# Fitting a nanobody to a HicB family antitoxin

How can one binder satisfy both an acidic helix and the exposed backbone of a neighboring strand? This site on a type II toxin-antitoxin system HicB family antitoxin, from unclassified Syntrophobacterales, presents both, with nonpolar side chains between them. All structures and binding outcomes here are computer predictions, and none is measured.

Target sequence: MGQIYTALIRKSKLEYVAVCLELNITARGTDIADIETNLKNAIEVYLEDVKEHPETIVSPISTEELIEFLV

Starting nanobody: QVQLVETGGGLVQAGGSLRLSCVASGGTSSIRDVGWFRQAPGKERDFVAGIRWRSGRTYYQDSVKGRFTISRDNAKNTVYLQMNSLKPEDTAVYYCKALVLSNPSYLDFDSVWGRGTLVTVSS

A model of the two together, with the target as the first chain:
Amino acid sequence: MGQIYTALIRKSKLEYVAVCLELNITARGTDIADIETNLKNAIEVYLEDVKEHPETIVSPISTEELIEFLV
Amino acid sequence: QVQLVETGGGLVQAGGSLRLSCVASGGTSSIRDVGWFRQAPGKERDFVAGIRWRSGRTYYQDSVKGRFTISRDNAKNTVYLQMNSLKPEDTAVYYCKALVLSNPSYLDFDSVWGRGTLVTVSS
């Protein structure tokens, strides 16, 4: 399954915050390169974990959680 | 809280070798990935190499493949970067970074950075 993931990245005070919409994974970083690397690696770590723990439920971000991220 | 300390930097001639160490302490059970980054003067910080904490899978920036090797100590709190065939363009401050799962109930990841260690490669 070819996987395309959607990321929203924003700056909050002195750090960047990102969320992967399809997996509801969040990451923080100090600059653009840091946050992009962190989110990419977080997704990959999670997908490796799911293979070893098939009981893991994958859920997209809810509308409510998305609103909280944007504030 | 995870803390990282880098050691092993120094001055070396081109073609030489150095081994960097990154010792992790604190809540190390939250670590999911450790990587090395470097920042040359006037440049942005660049990825060098990384290792997945659980699987042990390694990955490298193309410019260092075949020259650099990342590895993890069997005692599991130390990550190494073996740097061989060093070139002047490898001169930089090298930083260790850990990707940590900060909230096990949510998939909330953060990074912890070390203070850096200077590597100077003279030609």

Residues are numbered sequentially along each chain, without an antibody scheme. Each variant is made from and compared with the working design, the best so far.

## The helix face

What happens with aspartate in place of the binder's Arg57, in CDR2? The ranking hardly moves, and the arginine stays. A salt bridge to target Glu48 becomes a meeting of like charges, so this bridge seems to contribute little.

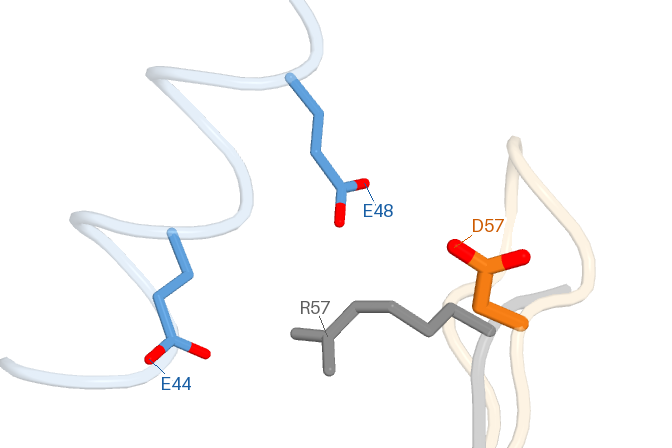
Aspartate replaces Arg57 near target Glu44 and Glu48, with the old side chain gray, the new one orange and target residues blue. Each close-up shows one of several predicted models, with close polar atoms joined by dashes; the discussion ignores those that don't recur across predictions.

How do isoleucine in place of Leu99 and phenylalanine in place of Asp110, both in CDR3, fare together? They are expected to hurt. Leu99 lies against target Asn38, Asn41 and Ala42, and Asp110 against Arg28. The variant has no reliable pose, and either substitution could be responsible.

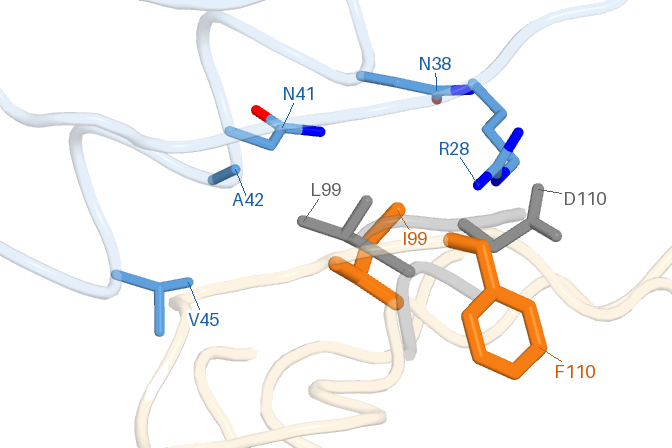
Substitutions to Ile99 and Phe110, with target Arg28, Asn38, Asn41, Ala42 and Val45.

Can serine serve in place of Arg52, in CDR2? This variant is a poorer predicted binder, with an uncertain pose. Arginine forms salt bridges with target Glu44 and Glu48 and rests on Val45, and serine probably lacks both the charge and the reach.

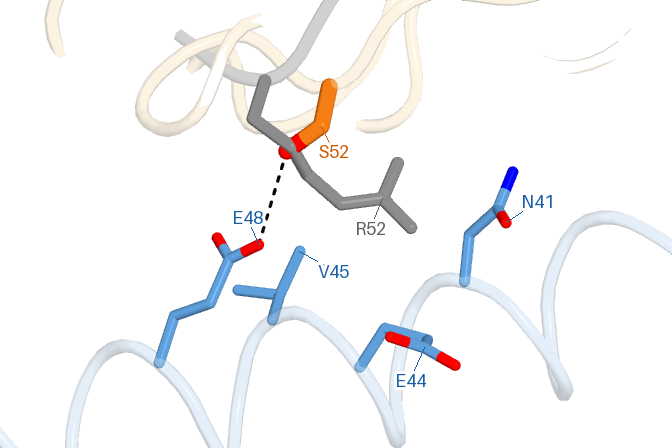
Serine replaces Arg52 near target Asn41, Glu44, Val45 and Glu48.

## Between strand and helix

What about isoleucine in place of Phe109, in CDR3? The calculation strongly disfavors it and settles on no dependable pose. Phe109 covers target Ile25, Ala27 and Ala42 while its backbone hydrogen-bonds to those of Thr26 and Arg28. A smaller, branched side chain may fill this space badly.

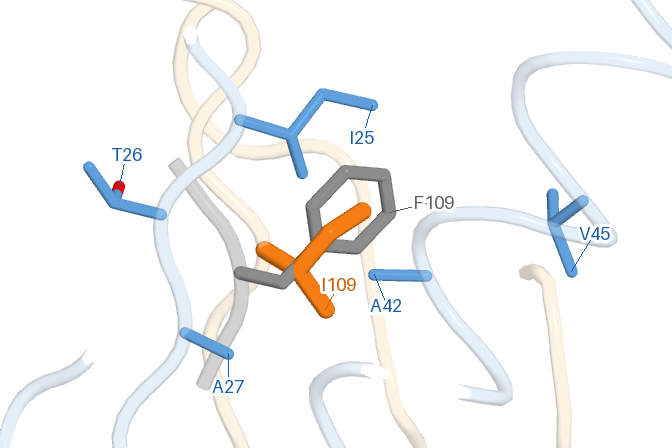
Isoleucine replaces Phe109 beside target Ile25, Thr26, Ala27, Ala42 and Val45.

How does asparagine do in place of Leu107, in the same loop? It ranks higher and enters the working design. Both residues touch target Ile25 and Tyr46 and make a backbone hydrogen bond with Thr26, so the contacts leave the gain unexplained.

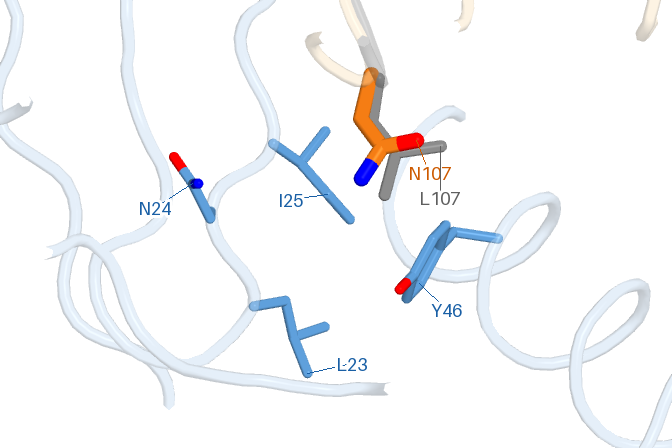
Asparagine replaces Leu107 near target Leu23, Asn24, Ile25 and Tyr46.

What follows from lysine in place of Phe109 with alanine in place of Asp110? The result is a much poorer predicted binder that cannot be placed confidently. Alanine removes a charge near the target's like-charged Glu15, but lysine brings one to the nonpolar patch, where Phe109 now also touches Val45. Burying it would be costly, though the pair prevents a firm attribution.

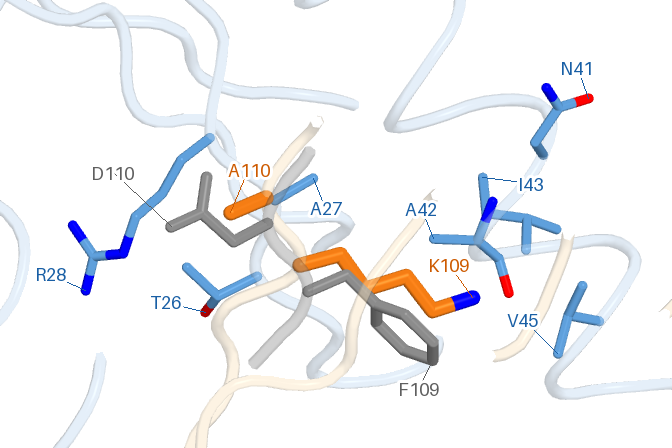
The Lys109 and Ala110 variant laid onto the earlier pose, with target Thr26, Ala27, Arg28, Asn41, Ala42, Ile43 and Val45.

What does alanine do in place of Leu99? It is expected to hurt badly, and no convincing pose emerges. A methyl group probably cannot cover target Asn38, Asn41 and Ala42 as leucine does.

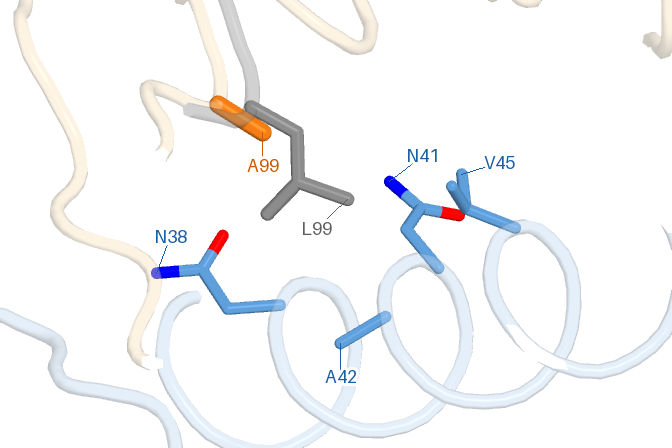
Alanine replaces Leu99 near target Asn38, Asn41, Ala42 and Val45.

## Along CDR3

How does the binder take aspartate in place of Asn103 with histidine in place of Asp108? The calculation favors the pair, and both are kept. Position 103 has no consistent target contact before or after. Position 108 trades a salt bridge with target Arg28 for a hydrogen bond to Thr26. Meanwhile, binder Asp110 is no longer close to target Glu15, and binder Ser111 loses its bond to Asp34. Neither substitution can be credited alone.

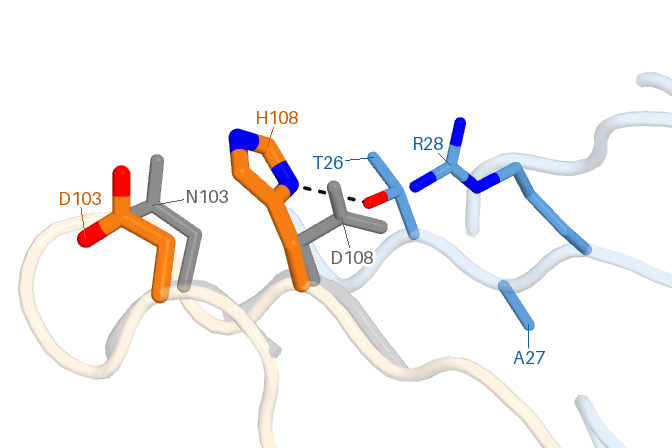
Substitutions to His108 and Asp103, with target Thr26, Ala27 and Arg28.

What comes of arginine in place of Ser111? It ranks far lower, without a trustworthy pose. Serine hydrogen-bonds to target Asn38, and a long side chain may not fit the same spot.

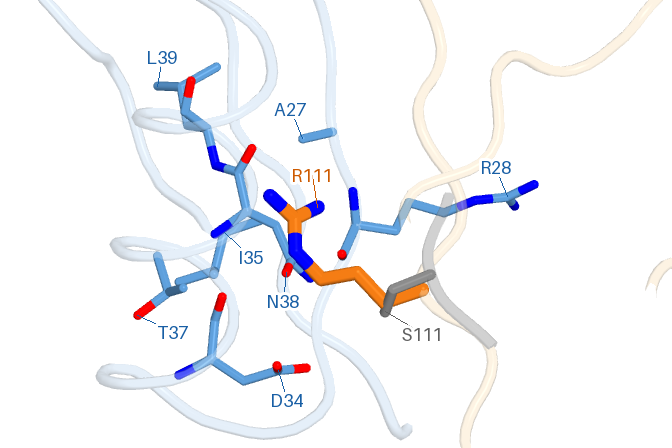
The Arg111 variant laid onto the earlier pose, with target Ala27, Arg28, Asp34, Ile35, Thr37, Asn38 and Leu39.

Does valine in place of Ser102 matter? It is expected to help and is carried forward. Neither residue steadily touches the target, so an effect on the loop's shape is only a guess.

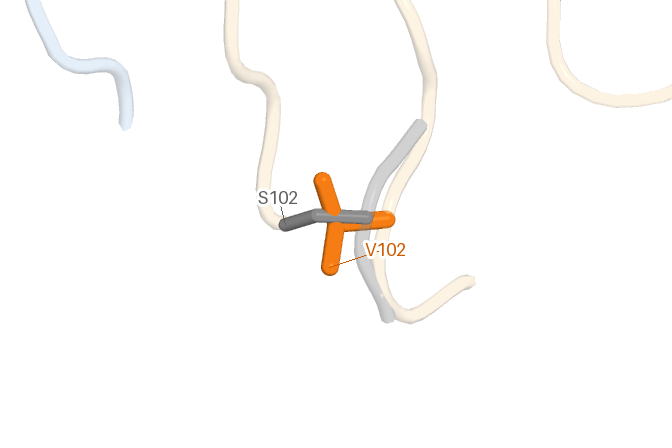
Valine replaces Ser102, with no target residue close enough to draw.

And tyrosine in place of Ser111? The calculation disfavors it. Tyrosine gives up target Asn38 to hydrogen-bond with Glu15 and lie along Arg28, Gly29 and Thr30. Binder Arg32 gains a salt bridge to Asp49, but Phe109 loses its backbone bond to Arg28. Bulk here may disturb the strand pairing.

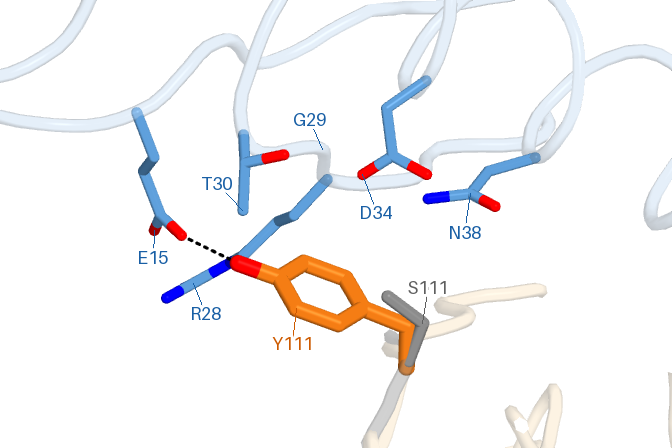
Tyrosine replaces Ser111 near target Glu15, Arg28, Gly29, Thr30, Asp34 and Asn38.

## Across the three loops

How does tyrosine fare in place of both Lys97 and Phe109, in CDR3? The variant ranks much lower, and its pose is unresolved. It removes the lysine that pairs with target Asp34 and hydrogen-bonds to Asn38, and adds a hydroxyl at the nonpolar patch. Either could be costly.

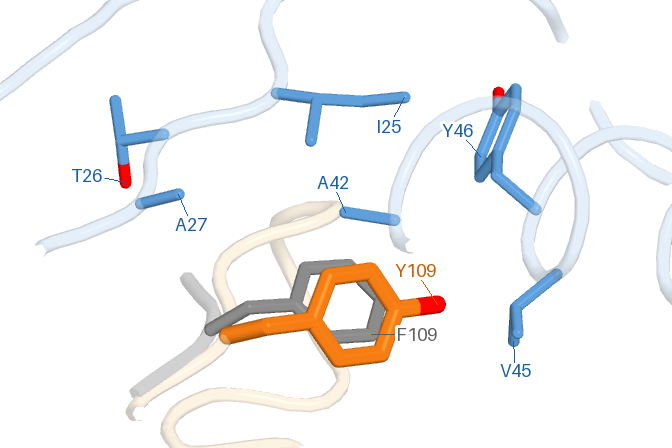
Tyr109 in the variant laid onto the earlier pose, with target Ile25, Thr26, Ala27, Ala42, Val45 and Tyr46.

What of asparagine in place of Arg54, in CDR2, with leucine in place of Phe109? These are expected to hurt greatly, leaving no reliable pose. Both the charge that pairs with target Asp49 and the aromatic ring are gone, and their effects cannot be separated.

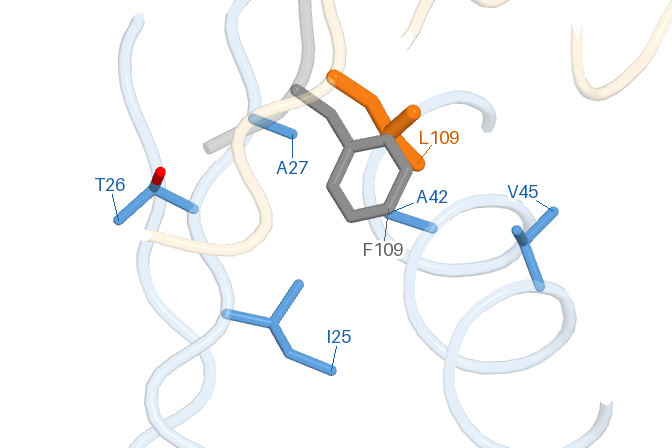
Leucine replaces Phe109 beside target Ile25, Thr26, Ala27, Ala42 and Val45.

How does serine compare in place of Arg32, in CDR1? It ranks about level and is not adopted. Serine still touches target Val45, while other contacts shift. Binder Arg45 gains a salt bridge to target Asp31, for example, and Leu99 leaves Ala42. These changes may offset each other.

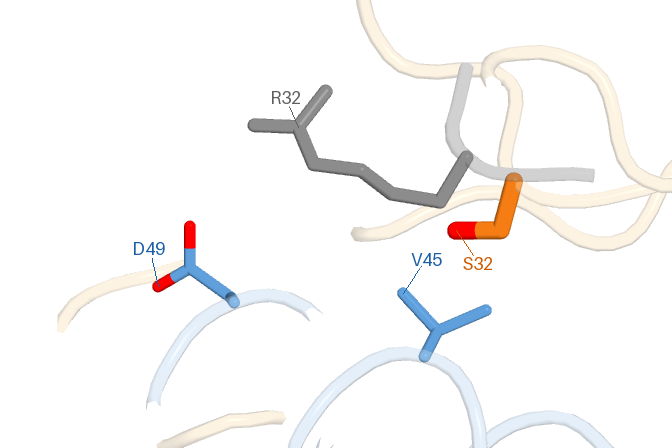
Serine replaces Arg32 near target Val45 and Asp49.

What is the effect of glutamate in place of Ser105, in CDR3? It gives a better predicted binder, which becomes the working design. Neither side chain has a lasting target contact to account for this.

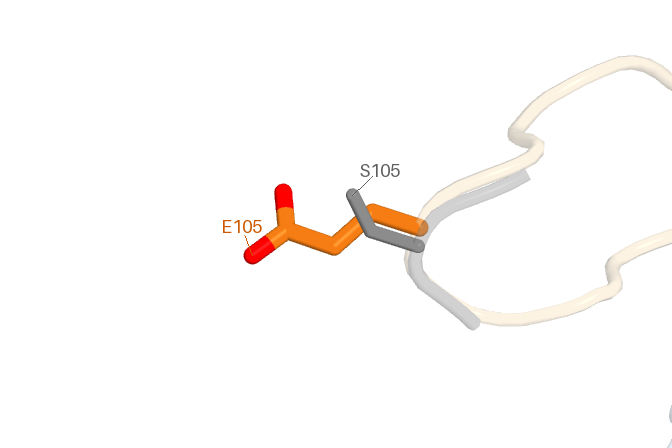
Glutamate replaces Ser105, with no target residue close enough to draw.

What happens with tryptophan in place of Phe109? Predicted binding is essentially unchanged, so phenylalanine stays. Tryptophan keeps the same packing and both backbone bonds, although binder Ser55 loses a hydrogen bond to target Glu48. The patch seems to accept a larger aromatic ring.

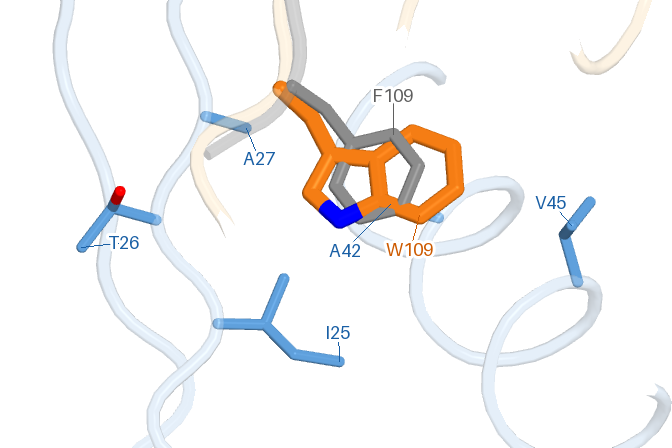
Tryptophan replaces Phe109 beside target Ile25, Thr26, Ala27, Ala42 and Val45.

How does tyrosine do in place of both Arg52 and Phe109? The variant ranks lower. Tyr52 rests on the helix but lacks arginine's salt bridges to target Glu44 and Glu48 and its hydrogen bond to Asn41. Tyr109 keeps the backbone bonds but loses touch with Ala27 and Val45. Either loss may contribute.

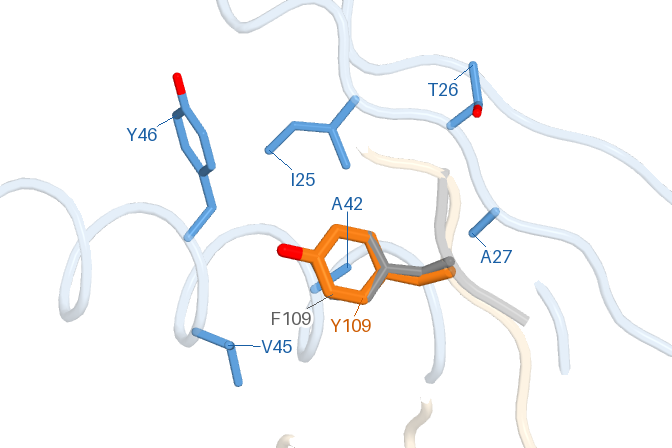
Tyrosine replaces Phe109 near target Ile25, Thr26, Ala27, Ala42, Val45 and Tyr46.

## The whole interface

The best design carries Val102, Asp103, Glu105, Asn107 and His108, all in CDR3. It is a far better predicted binder than the start, with a confidently modelled interface.

Final nanobody: QVQLVETGGGLVQAGGSLRLSCVASGGTSSIRDVGWFRQAPGKERDFVAGIRWRSGRTYYQDSVKGRFTISRDNAKNTVYLQMNSLKPEDTAVYYCKALVLVDPEYNHFDSVWGRGTLVTVSS

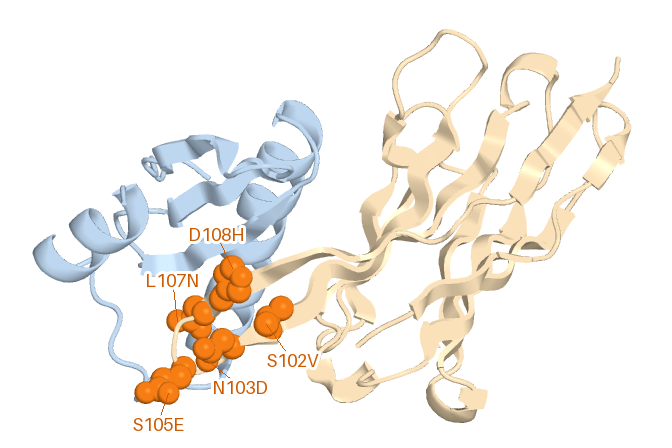
The final complex, with the target pale blue, the binder pale orange and side chains that differ from the start as orange spheres.

The predictions favor a CDR3 that pairs with the backbone of target Thr26 and Arg28 and lays a large aromatic side chain over Ile25, Ala27, Ala42 and Val45. Phenylalanine or tryptophan serves at binder position 109. They also favor leucine at 99 against the helix, a small serine at 111 beside Asn38, and arginine at 52 facing Glu44 and Glu48. Lys97 and Arg54 make further salt bridges, though neither is tested alone, while Arg32 and Arg57 appear replaceable.

Around this core, the calculation prefers Asn107, Val102, Glu105 and the pairing of Asp103 with His108, even though positions 102, 103 and 105 make no steady target contact. It argues against shrinking 52 or 99, putting bulk at 111, or using isoleucine at 109. Lysine, leucine and tyrosine at 109 are suspect too, but appear only alongside other substitutions.